An arginine on a helix of the target, ribonuclease VapC from Comamonadaceae, meets acidic side chains of an 87-residue minibinder, beside a patch of leucines and alanines. All structures and outcomes here are computed, with the effect of each sequence change inferred from how a prediction model rates the interface.

Target sequence: MSVKYLLDTNTLIYAQKRQGQCLPRIAQHPSEGLVWSVVSLQELAFGMGKSAYPERMKAYLEALKHLYALLNFDGACAERAGQLRAQLALQGTPIGPYDLQIAATALVHGLTLVSRNTREFARVPGLLFEDWYE

Starting binder: GDDEKEKKGVLKFLEIIKPIAEIIQDILSKRLDFLYDKLDEEEDDDDDESSEEVTELFVLAFIIIIEVYRVKYNVRKLLDEIEEELQ

Structure prediction before any mutation:
């Protein structure tokens, strides 16, 4: 089974909260076809550190680690992110730094990015993306 | 034919399974909320083992609710295929 989809940070949050269709849509795919990124882990850990309810997120992160492979942000991802950042800057269409890193990860691994932030990711050349919220 | 009768029997079985899956989903949703509340309450004393046990129960419940959503999806998909074949 090949990996097909990279889940972004907000999609993981919507699944946690059982908001929209993210969790049902995730369930339609085999677990080995879905991954998440250490970039999202960092963002969720930051949110956990600011939360009134950090143990909820800690338990959720354990569930995600049991279910889905966690991709590192390695040298190939970093090089691609730098190239993408320069390209977007020259176009006058920058995106947020964490979104940039997640997009680069999807491009390096040939994955479709799952995100509701379709307006921003539409700026990224060659990126396939889907919104699973609706 | 025998194929048509078998398909109608499967259709009836799937129509029984559908509401059961909805009930199980509701129970698991409430269970997840309860486990979140337990995680919020037990900061005091002890703690690590109790919190770790609640986390394990949460992980299991979350895995199971994903499987329940998968059953619902597969039941709906198979119902549609059988209904189309029977017209």
């Amino acid at each position: 089974m090949s990996v097909k989809y990279l889940l972004d940070t907000n999609t993981l949050i919507y699944a946690q909260k059982r908001q929209g269709q993210c969790l049902p849509r995730i369930a339609q795919h085999p677990s080995e076809g879905l991954v998440w990124s250490v970039v999202s882990l960092q963002e969720l850990a930051f949110g956990m550190g600011k939360s009134a309810y950090p143990e909820r997120m800690k338990a959720y992160l354990e569930a995600l680690k049991h279910l889905y492979a966690l991709l590192n942000f390695d040298g190939a991802c970093a090089e691609r992110a730098g190239q993408l950042r320069a390209q977007l800057a020259l176009q006058g269409t920058p995106i947020g730094p964490y979104d940039l890193q997640i997009a680069a990860t999807a491009l390096v691994h040939g994955l479709t990015l799952v995100s509701r932030n379709t307006r921003e990711f539409a700026r990224v050349p060659g990126l396939l993306f889907e919104d699973w919220y609706e | 034919g025998d194929d048509e009768k078998e398909k109608k029997g499967v259709l009836k079985f799937l129509e029984i399974i559908k509401p059961i899956a909805e009930i199980i989903q509701d129970i698991l949703s409430k269970r997840l909320d309860f486990l979140y509340d337990k995680l919020d309450e037990e900061e005091d004393d002890d703690d690590d083992e109790s919190s770790e046990e609640v986390t394990e129960l949460f992980v299991l419940a979350f895995i199971i609710i994903i499987e329940v959503y998968r059953v619902k999806y597969n039941v709906r998909k198979l119902l549609d295929e059988i209904e189309e074949e029977l017209q």

The binder's first helix runs past target Arg18 and Arg56, and its second covers target Leu23, Ala59, Tyr60, Ala63 and Leu67. Each candidate carries substitutions in the binder and is compared with the parent, the best design so far.

## Candidate 1

Leu32 to Gly, Leu39 to Met and Asp40 to Ser replace residues touching target Arg18, Glu55 and Arg56, respectively. Phe62 to Trp enlarges the ring on the hydrophobic patch. The candidate scores far below the parent, with no reliable pose. Losing Asp40's salt bridge or crowding the patch could be responsible.

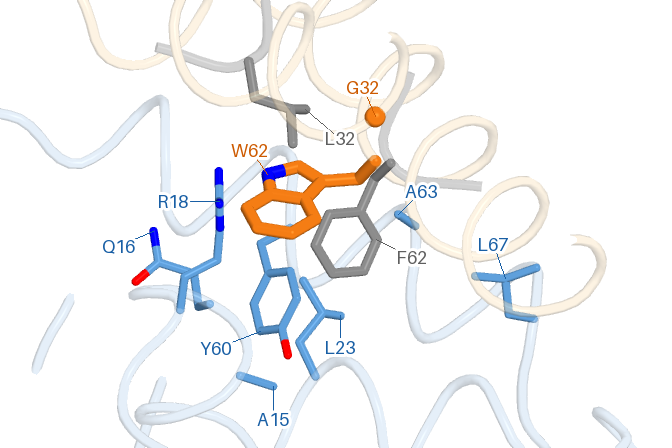
Phe62 to Trp and Leu32 to Gly near target Arg18, Leu23 and Tyr60, with old side chains gray, new ones orange and target residues blue. Only one of the repeated predictions is pictured each time, with dashes for its possible hydrogen bonds; only those that persist from model to model count as bonds in the text.

## Candidate 2

Leu39 to Phe changes the contact with target Glu55. Thr55 to Ser, Val59 to Thr and Ile63 to Thr alter residues lining the target helix from Ala59 to Leu67. Predicted binding is much weaker, and the binder's placement is uncertain. Hydroxyl groups may suit this largely nonpolar surface poorly.

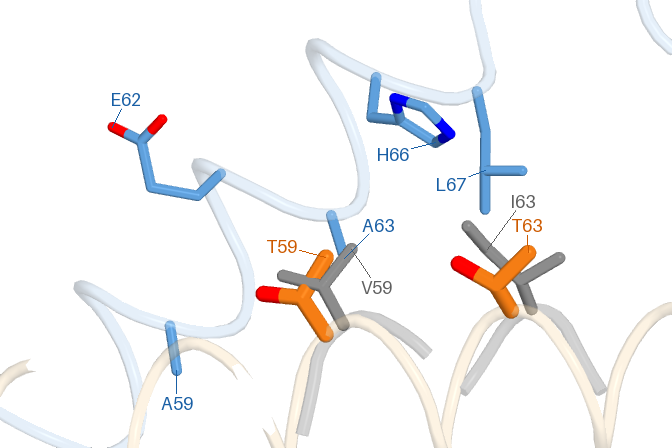
Val59 to Thr and Ile63 to Thr beside target Ala63, His66 and Leu67.

## Candidate 3

Tyr36 to Met removes a ring lying against target Arg56, and Ile66 to Ala shortens a residue on target Leu23 and Ala27. Ile24 to Ala and Leu79 to Gln affect positions without steady target contact. This candidate falls far below the parent and yields no dependable pose. Reduced hydrophobic packing, possibly within the binder itself, may contribute.

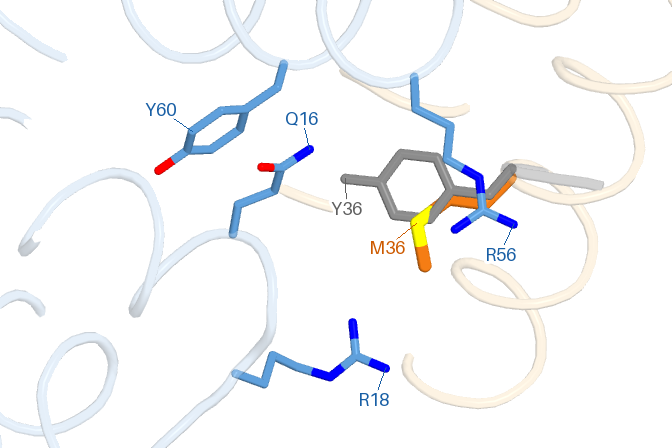
Tyr36 to Met near target Gln16, Arg18 and Arg56.

## Candidate 4

Val59 to Ala trims a residue touching target Glu62, Ala63 and His66. Ser51 to Thr changes one grazing target Glu55, and Ile23 to Lys one outside the interface. Predicted binding is far weaker. Thr51 rests against target Glu55, Ala59 keeps only target Ala63, and Asp37 loses its salt bridge to target Arg56. Lysine in place of a hydrophobic residue might disturb the binder's fold.

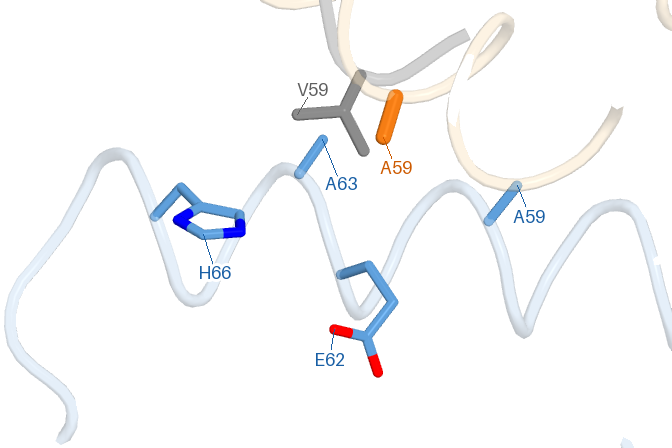
Val59 to Ala facing target Glu62, Ala63 and His66.

## Candidate 5

Asp33 to Ser and Asp40 to Arg remove acids paired with target Arg18 and Arg56, respectively, while Phe58 to Leu removes a ring against target Ala59 and Tyr60. The result scores far below the parent, without a trustworthy pose. Placing arginine opposite arginine plausibly turns attraction into repulsion.

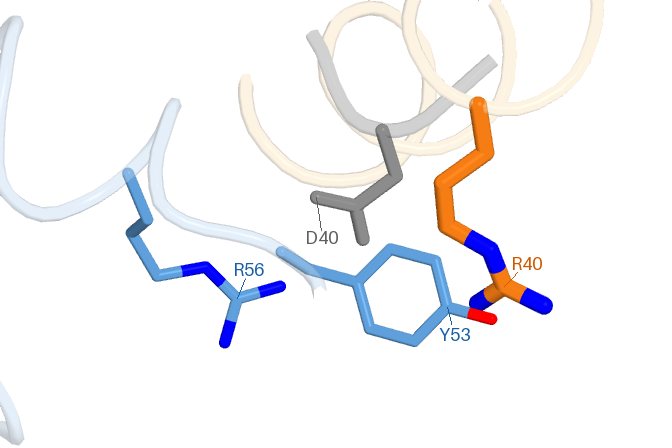
Asp40 to Arg beside target Tyr53 and Arg56.

## Candidate 6

Asp37 to Tyr and Asp40 to Leu replace the acids at target Arg56. Tyr69 to Val shrinks a residue on target Leu23 and Pro24, and Arg70 to Met replaces a hydrogen-bond donor to the backbone of target Ala27 and His29. Predicted binding drops sharply, and no pose is well defined. Polar anchors probably disappear from both ends of the site.

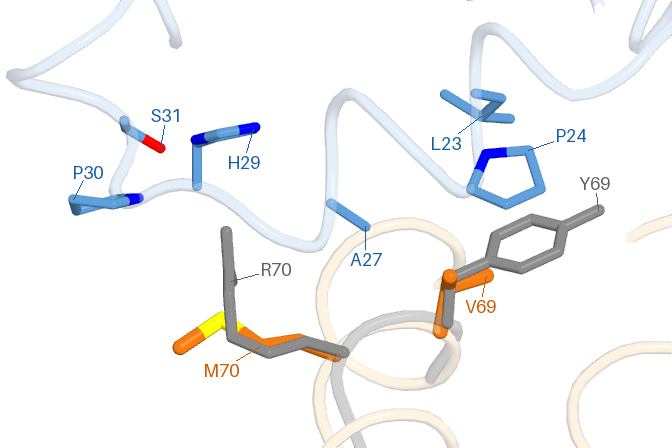
Arg70 to Met and Tyr69 to Val, overlaid on the parent's pose, near target Pro24, Ala27 and His29.

## Candidate 7

Thr55 to Arg lengthens a residue against target Ala59 and Glu62, and Phe62 to Tyr adds a hydroxyl on the hydrophobic patch. Ile65 to Leu alters a faint contact with target Arg18 and Leu23, and Tyr69 to Met the cover over target Leu23 and Pro24. The candidate scores above the parent and takes its place.

Arg55 forms salt bridges with target Glu55 and Glu62, despite the like charge of nearby target Lys58. Tyr62 stays on the patch but leaves target Leu23. Met69 additionally reaches target Ala27, and Arg70 settles against target Ala27 and Pro30, while Ile66 loosens. Closer packing at this end may help, but no single substitution can be credited.

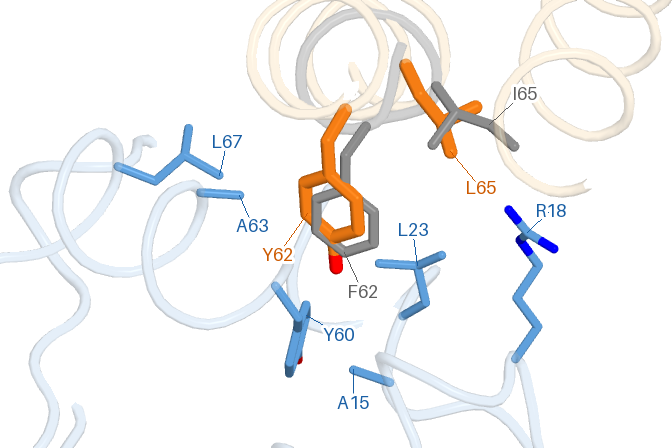
Phe62 to Tyr and Ile65 to Leu near target Leu23, Tyr60 and Leu67.

## Candidate 8

Leu39 to Ile and Tyr73 to Ile change residues touching target Glu55 and Gln28, respectively, and Ile66 to Val shortens one now only brushing the patch. Predicted binding is weaker. Both new isoleucines keep those partners, Ile73 adds target Ala27, and Tyr36 gains a hydrogen bond to target Gln16. The contacts do not explain the decline.

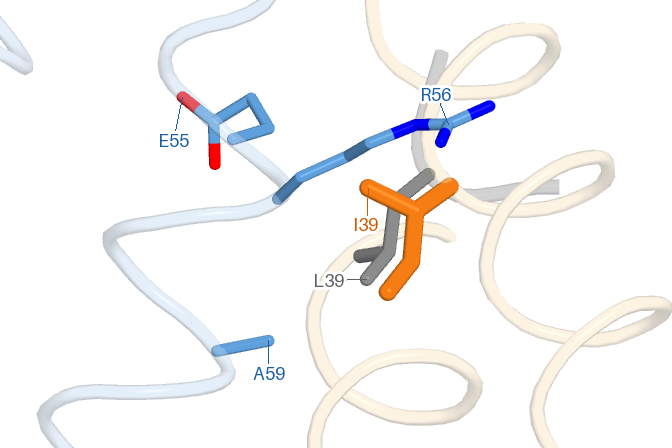
Leu39 to Ile beside target Glu55, Arg56 and Ala59.

## Candidate 9

Leu32 to Glu places an acid at a light contact with target Arg18, and Tyr62 to Val removes the ring from the patch. Met69 to Leu and Arg70 to Leu alter residues spanning target Leu23 to Pro30. The candidate scores far below the parent and cannot be placed reliably. Leucine's inability to donate arginine's side-chain hydrogen bonds may matter.

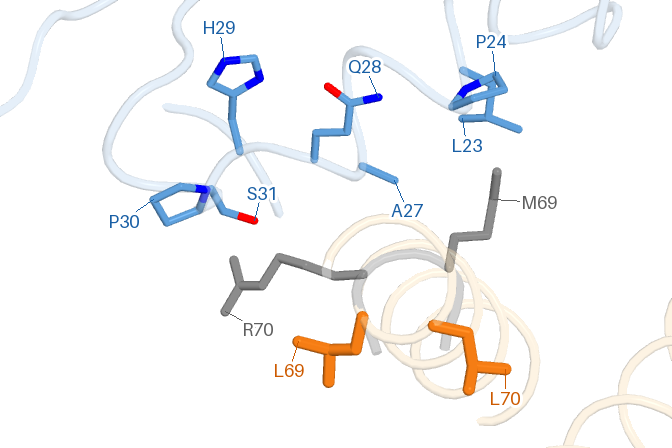
Arg70 to Leu and Met69 to Leu, overlaid on the parent's pose, near target Ala27, His29 and Pro30.

## Candidate 10

Tyr36 to Leu, Ile63 to Leu and Leu65 to Phe change residues touching target Arg56, Leu67 and, faintly, Leu23, respectively. Predicted binding is about the same, so the parent stays. Each replacement keeps its partner, and Leu63 adds target His66, suggesting some latitude in nonpolar shape.

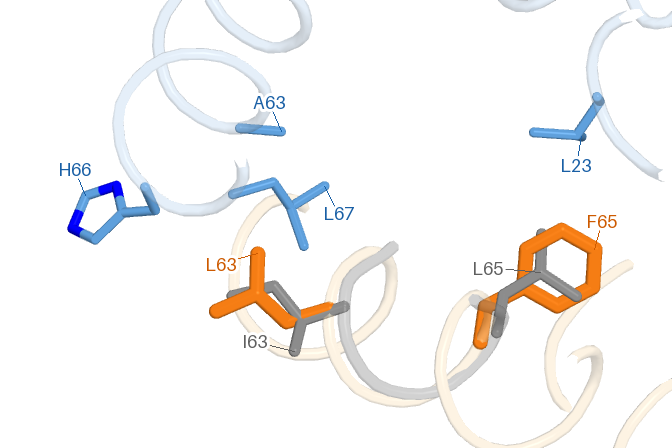
Ile63 to Leu and Leu65 to Phe near target Leu23, His66 and Leu67.

## Candidate 11

Leu39 to Gly deletes the side chain against target Glu55. Arg55 to Trp replaces the partner of target Glu55 and Glu62, and Arg70 to Phe a residue on target Ala27 and Pro30. Predicted binding is much weaker. Gly39 loses steady contact, Trp55 lies on target Glu55, Arg56 and Ala59, and Phe70 covers target Ala27 through Pro30. Ring packing apparently fails to offset the losses, and glycine may also destabilize the helix.

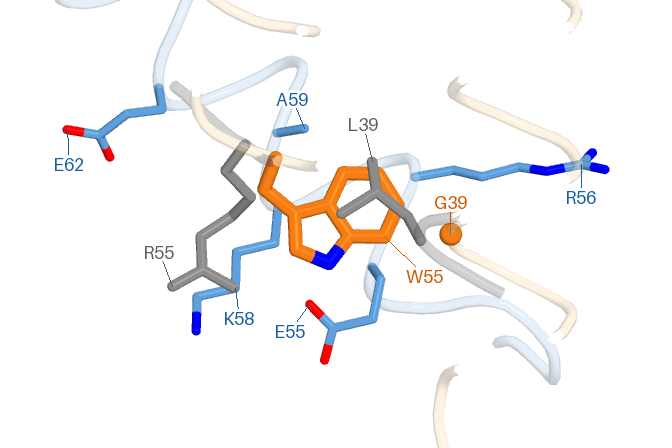
Arg55 to Trp and Leu39 to Gly around target Glu55, Ala59 and Glu62.

## Candidate 12

Tyr36 to Trp enlarges the ring on target Arg56, and Glu43 to Ala changes a residue without steady contact. Arg55 to Glu reverses the charge facing target Glu55 and Glu62, and Tyr62 to Ser strips the ring from the patch. The candidate scores level with the parent, which is retained.

Binder Glu55 pairs with target Lys58, although the target's acids remain close. Ser62 hardly reaches the patch, but Trp36 adds target Gln16 and a backbone hydrogen bond with target Arg56, and Phe58 regains target Tyr60. These gains may compensate.

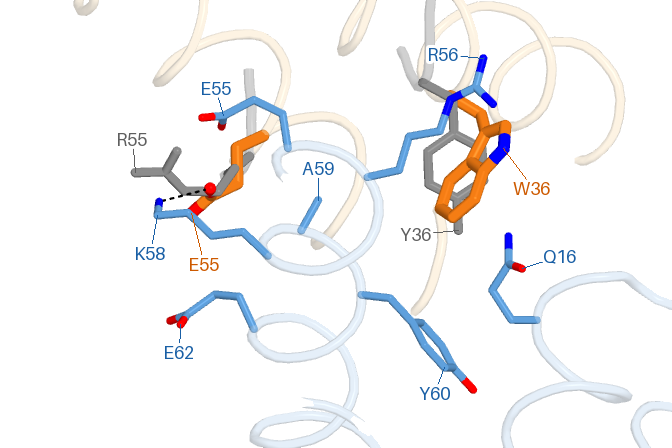
Arg55 to Glu and Tyr36 to Trp near target Gln16, Arg56 and Lys58.

## Candidate 13

Ser29 to Asn changes a residue grazing target Arg18, Glu43 to Ser one without steady contact, and Ile66 to Val one brushing the patch. Predicted binding is essentially unchanged, and the parent stays. Asn29 hydrogen-bonds to target Arg18, while Ser43 and Val66 touch the target only lightly. Valine's tolerance here suggests that it does not alone explain candidate 8.

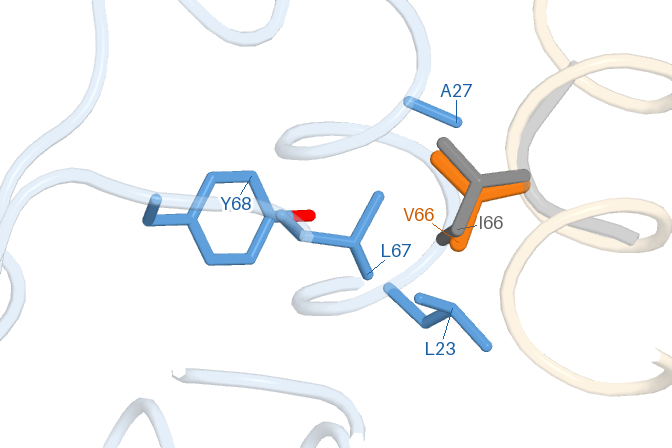
Ile66 to Val near target Leu23, Ala27 and Leu67.

## Candidate 14

Asp37 to Pro removes a salt bridge to target Arg56, and Val59 to Glu puts an acid against target Glu62, Ala63 and His66. Glu43 to Asp and Leu65 to Val affect residues with little or no contact. The candidate scores far below the parent. The pose shifts, Tyr36 and Lys38 meet target Arg18, and Asp40 loses target Tyr53 and Arg56. Proline may distort the helix, and Glu59 may repel target Glu62.

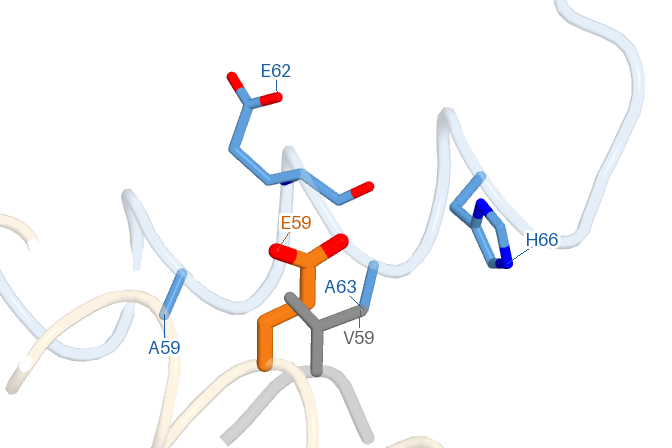
Val59 to Glu facing target Glu62, Ala63 and His66.

## Candidate 15

Tyr36 to Glu and Asp37 to Tyr exchange the ring and acid at target Arg56, while Arg55 to His shortens the partner of target Glu55 and Glu62. Predicted binding is comparable, leaving the parent in place. Glu36 forms a salt bridge with target Arg18, Tyr37 loses steady contact, and His55 rests on target Lys58 and Ala59. The salt bridges of Asp37 and Arg55 therefore appear replaceable.

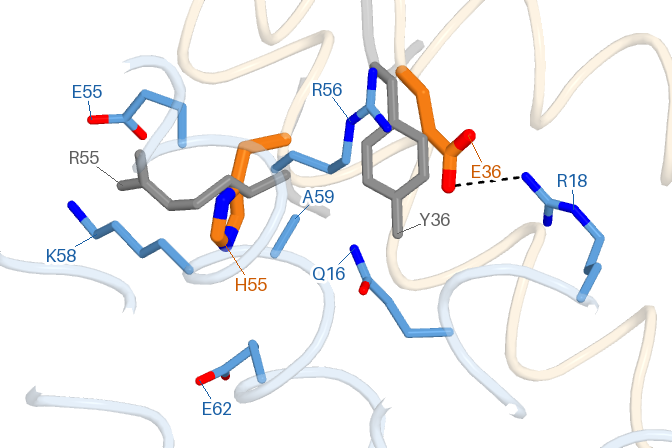
Arg55 to His and Tyr36 to Glu near target Arg18, Arg56 and Lys58.

## Candidate 16

Phe58 to Trp enlarges the ring on target Ala59, and Val59 to Ala trims its neighbor against target Glu62, Ala63 and His66. Glu56 to Ser lies outside the interface. Predicted binding is stronger, and this candidate becomes the parent.

Trp58 reaches target Tyr60, while binder Ala59 keeps target Glu62 and Ala63. Tyr36 gains hydrogen bonds to target Gln16 and the backbone of target Arg56, and Tyr62 to the backbone of target Ala15. A larger ring beside a smaller residue may seat the helix better. Val59 to Ala also appears in candidate 4, so its value may depend on context.

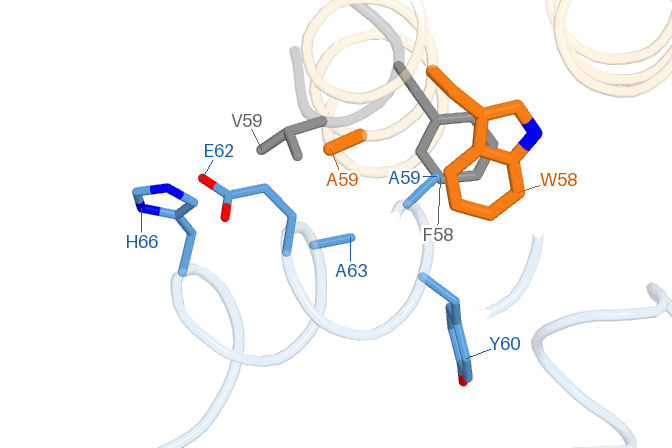
Val59 to Ala and Phe58 to Trp against target Ala59, Tyr60 and Ala63.

## Candidate 17

Leu32 to Phe and Asp33 to Ala change residues at target Arg18. Asp40 to Pro removes a salt bridge to target Arg56, and Glu43 to Leu replaces a residue now hydrogen-bonded to the backbone of target Glu55. The candidate scores far below the parent. Phe32 and Pro40 lack steady contact, Ala33 only skims target Arg18, and Leu43 touches target Glu55. Tyr36 and Asp37 turn to target Arg18, suggesting that the first helix slips without its acidic anchors.

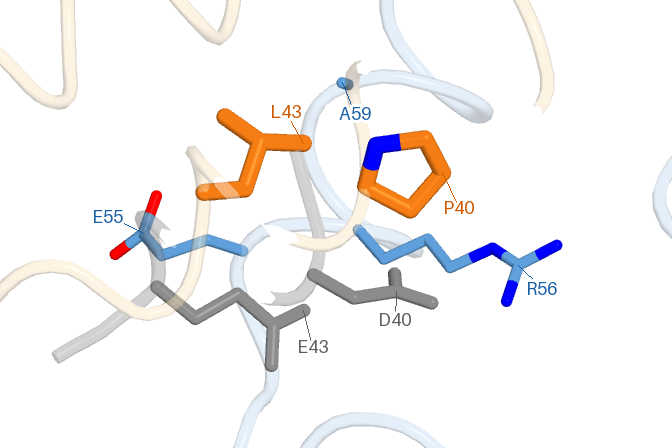
Glu43 to Leu and Asp40 to Pro near target Glu55 and Arg56, with the parent overlaid on the new pose.

## The resulting design and its site

Candidate 16 is the best overall and scores above the starting design, with a confidently predicted interface. It carries Thr55 to Arg, Glu56 to Ser, Phe58 to Trp, Val59 to Ala, Phe62 to Tyr, Ile65 to Leu and Tyr69 to Met.

Final binder: GDDEKEKKGVLKFLEIIKPIAEIIQDILSKRLDFLYDKLDEEEDDDDDESSEEVRSLWALAYIILIEVMRVKYNVRKLLDEIEEELQ

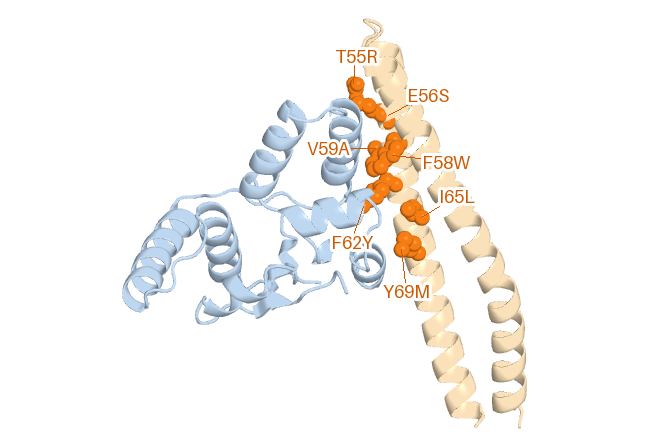
The final complex, with the target pale blue, the binder pale orange and side chains that differ from the start as orange spheres.

On the binder's first helix, the predictions favor Asp33 and Asp40 opposite target Arg18 and Arg56, with leucines at 32 and 39. Every candidate changing one of these scores below its parent, though always alongside other substitutions. Positions 36 and 37 are more forgiving.

On the second helix, they favor a large ring at 58 against target Tyr60, a small nonpolar residue at 59, and hydrophobic side chains at 63, 66 and 69 over target Leu67, Leu23 and Pro24. Tyrosine at 62 offers both packing and a hydrogen bond, although serine is tolerated in one combination. Position 55 accepts either charge, whereas arginine is preferred at 70, where it hydrogen-bonds to target His29 and Ser31. The predictions argue against glycine or proline in the first helix's contact face, polar residues at 59 and 63, a positive charge at 40, and nonpolar replacements for Arg70.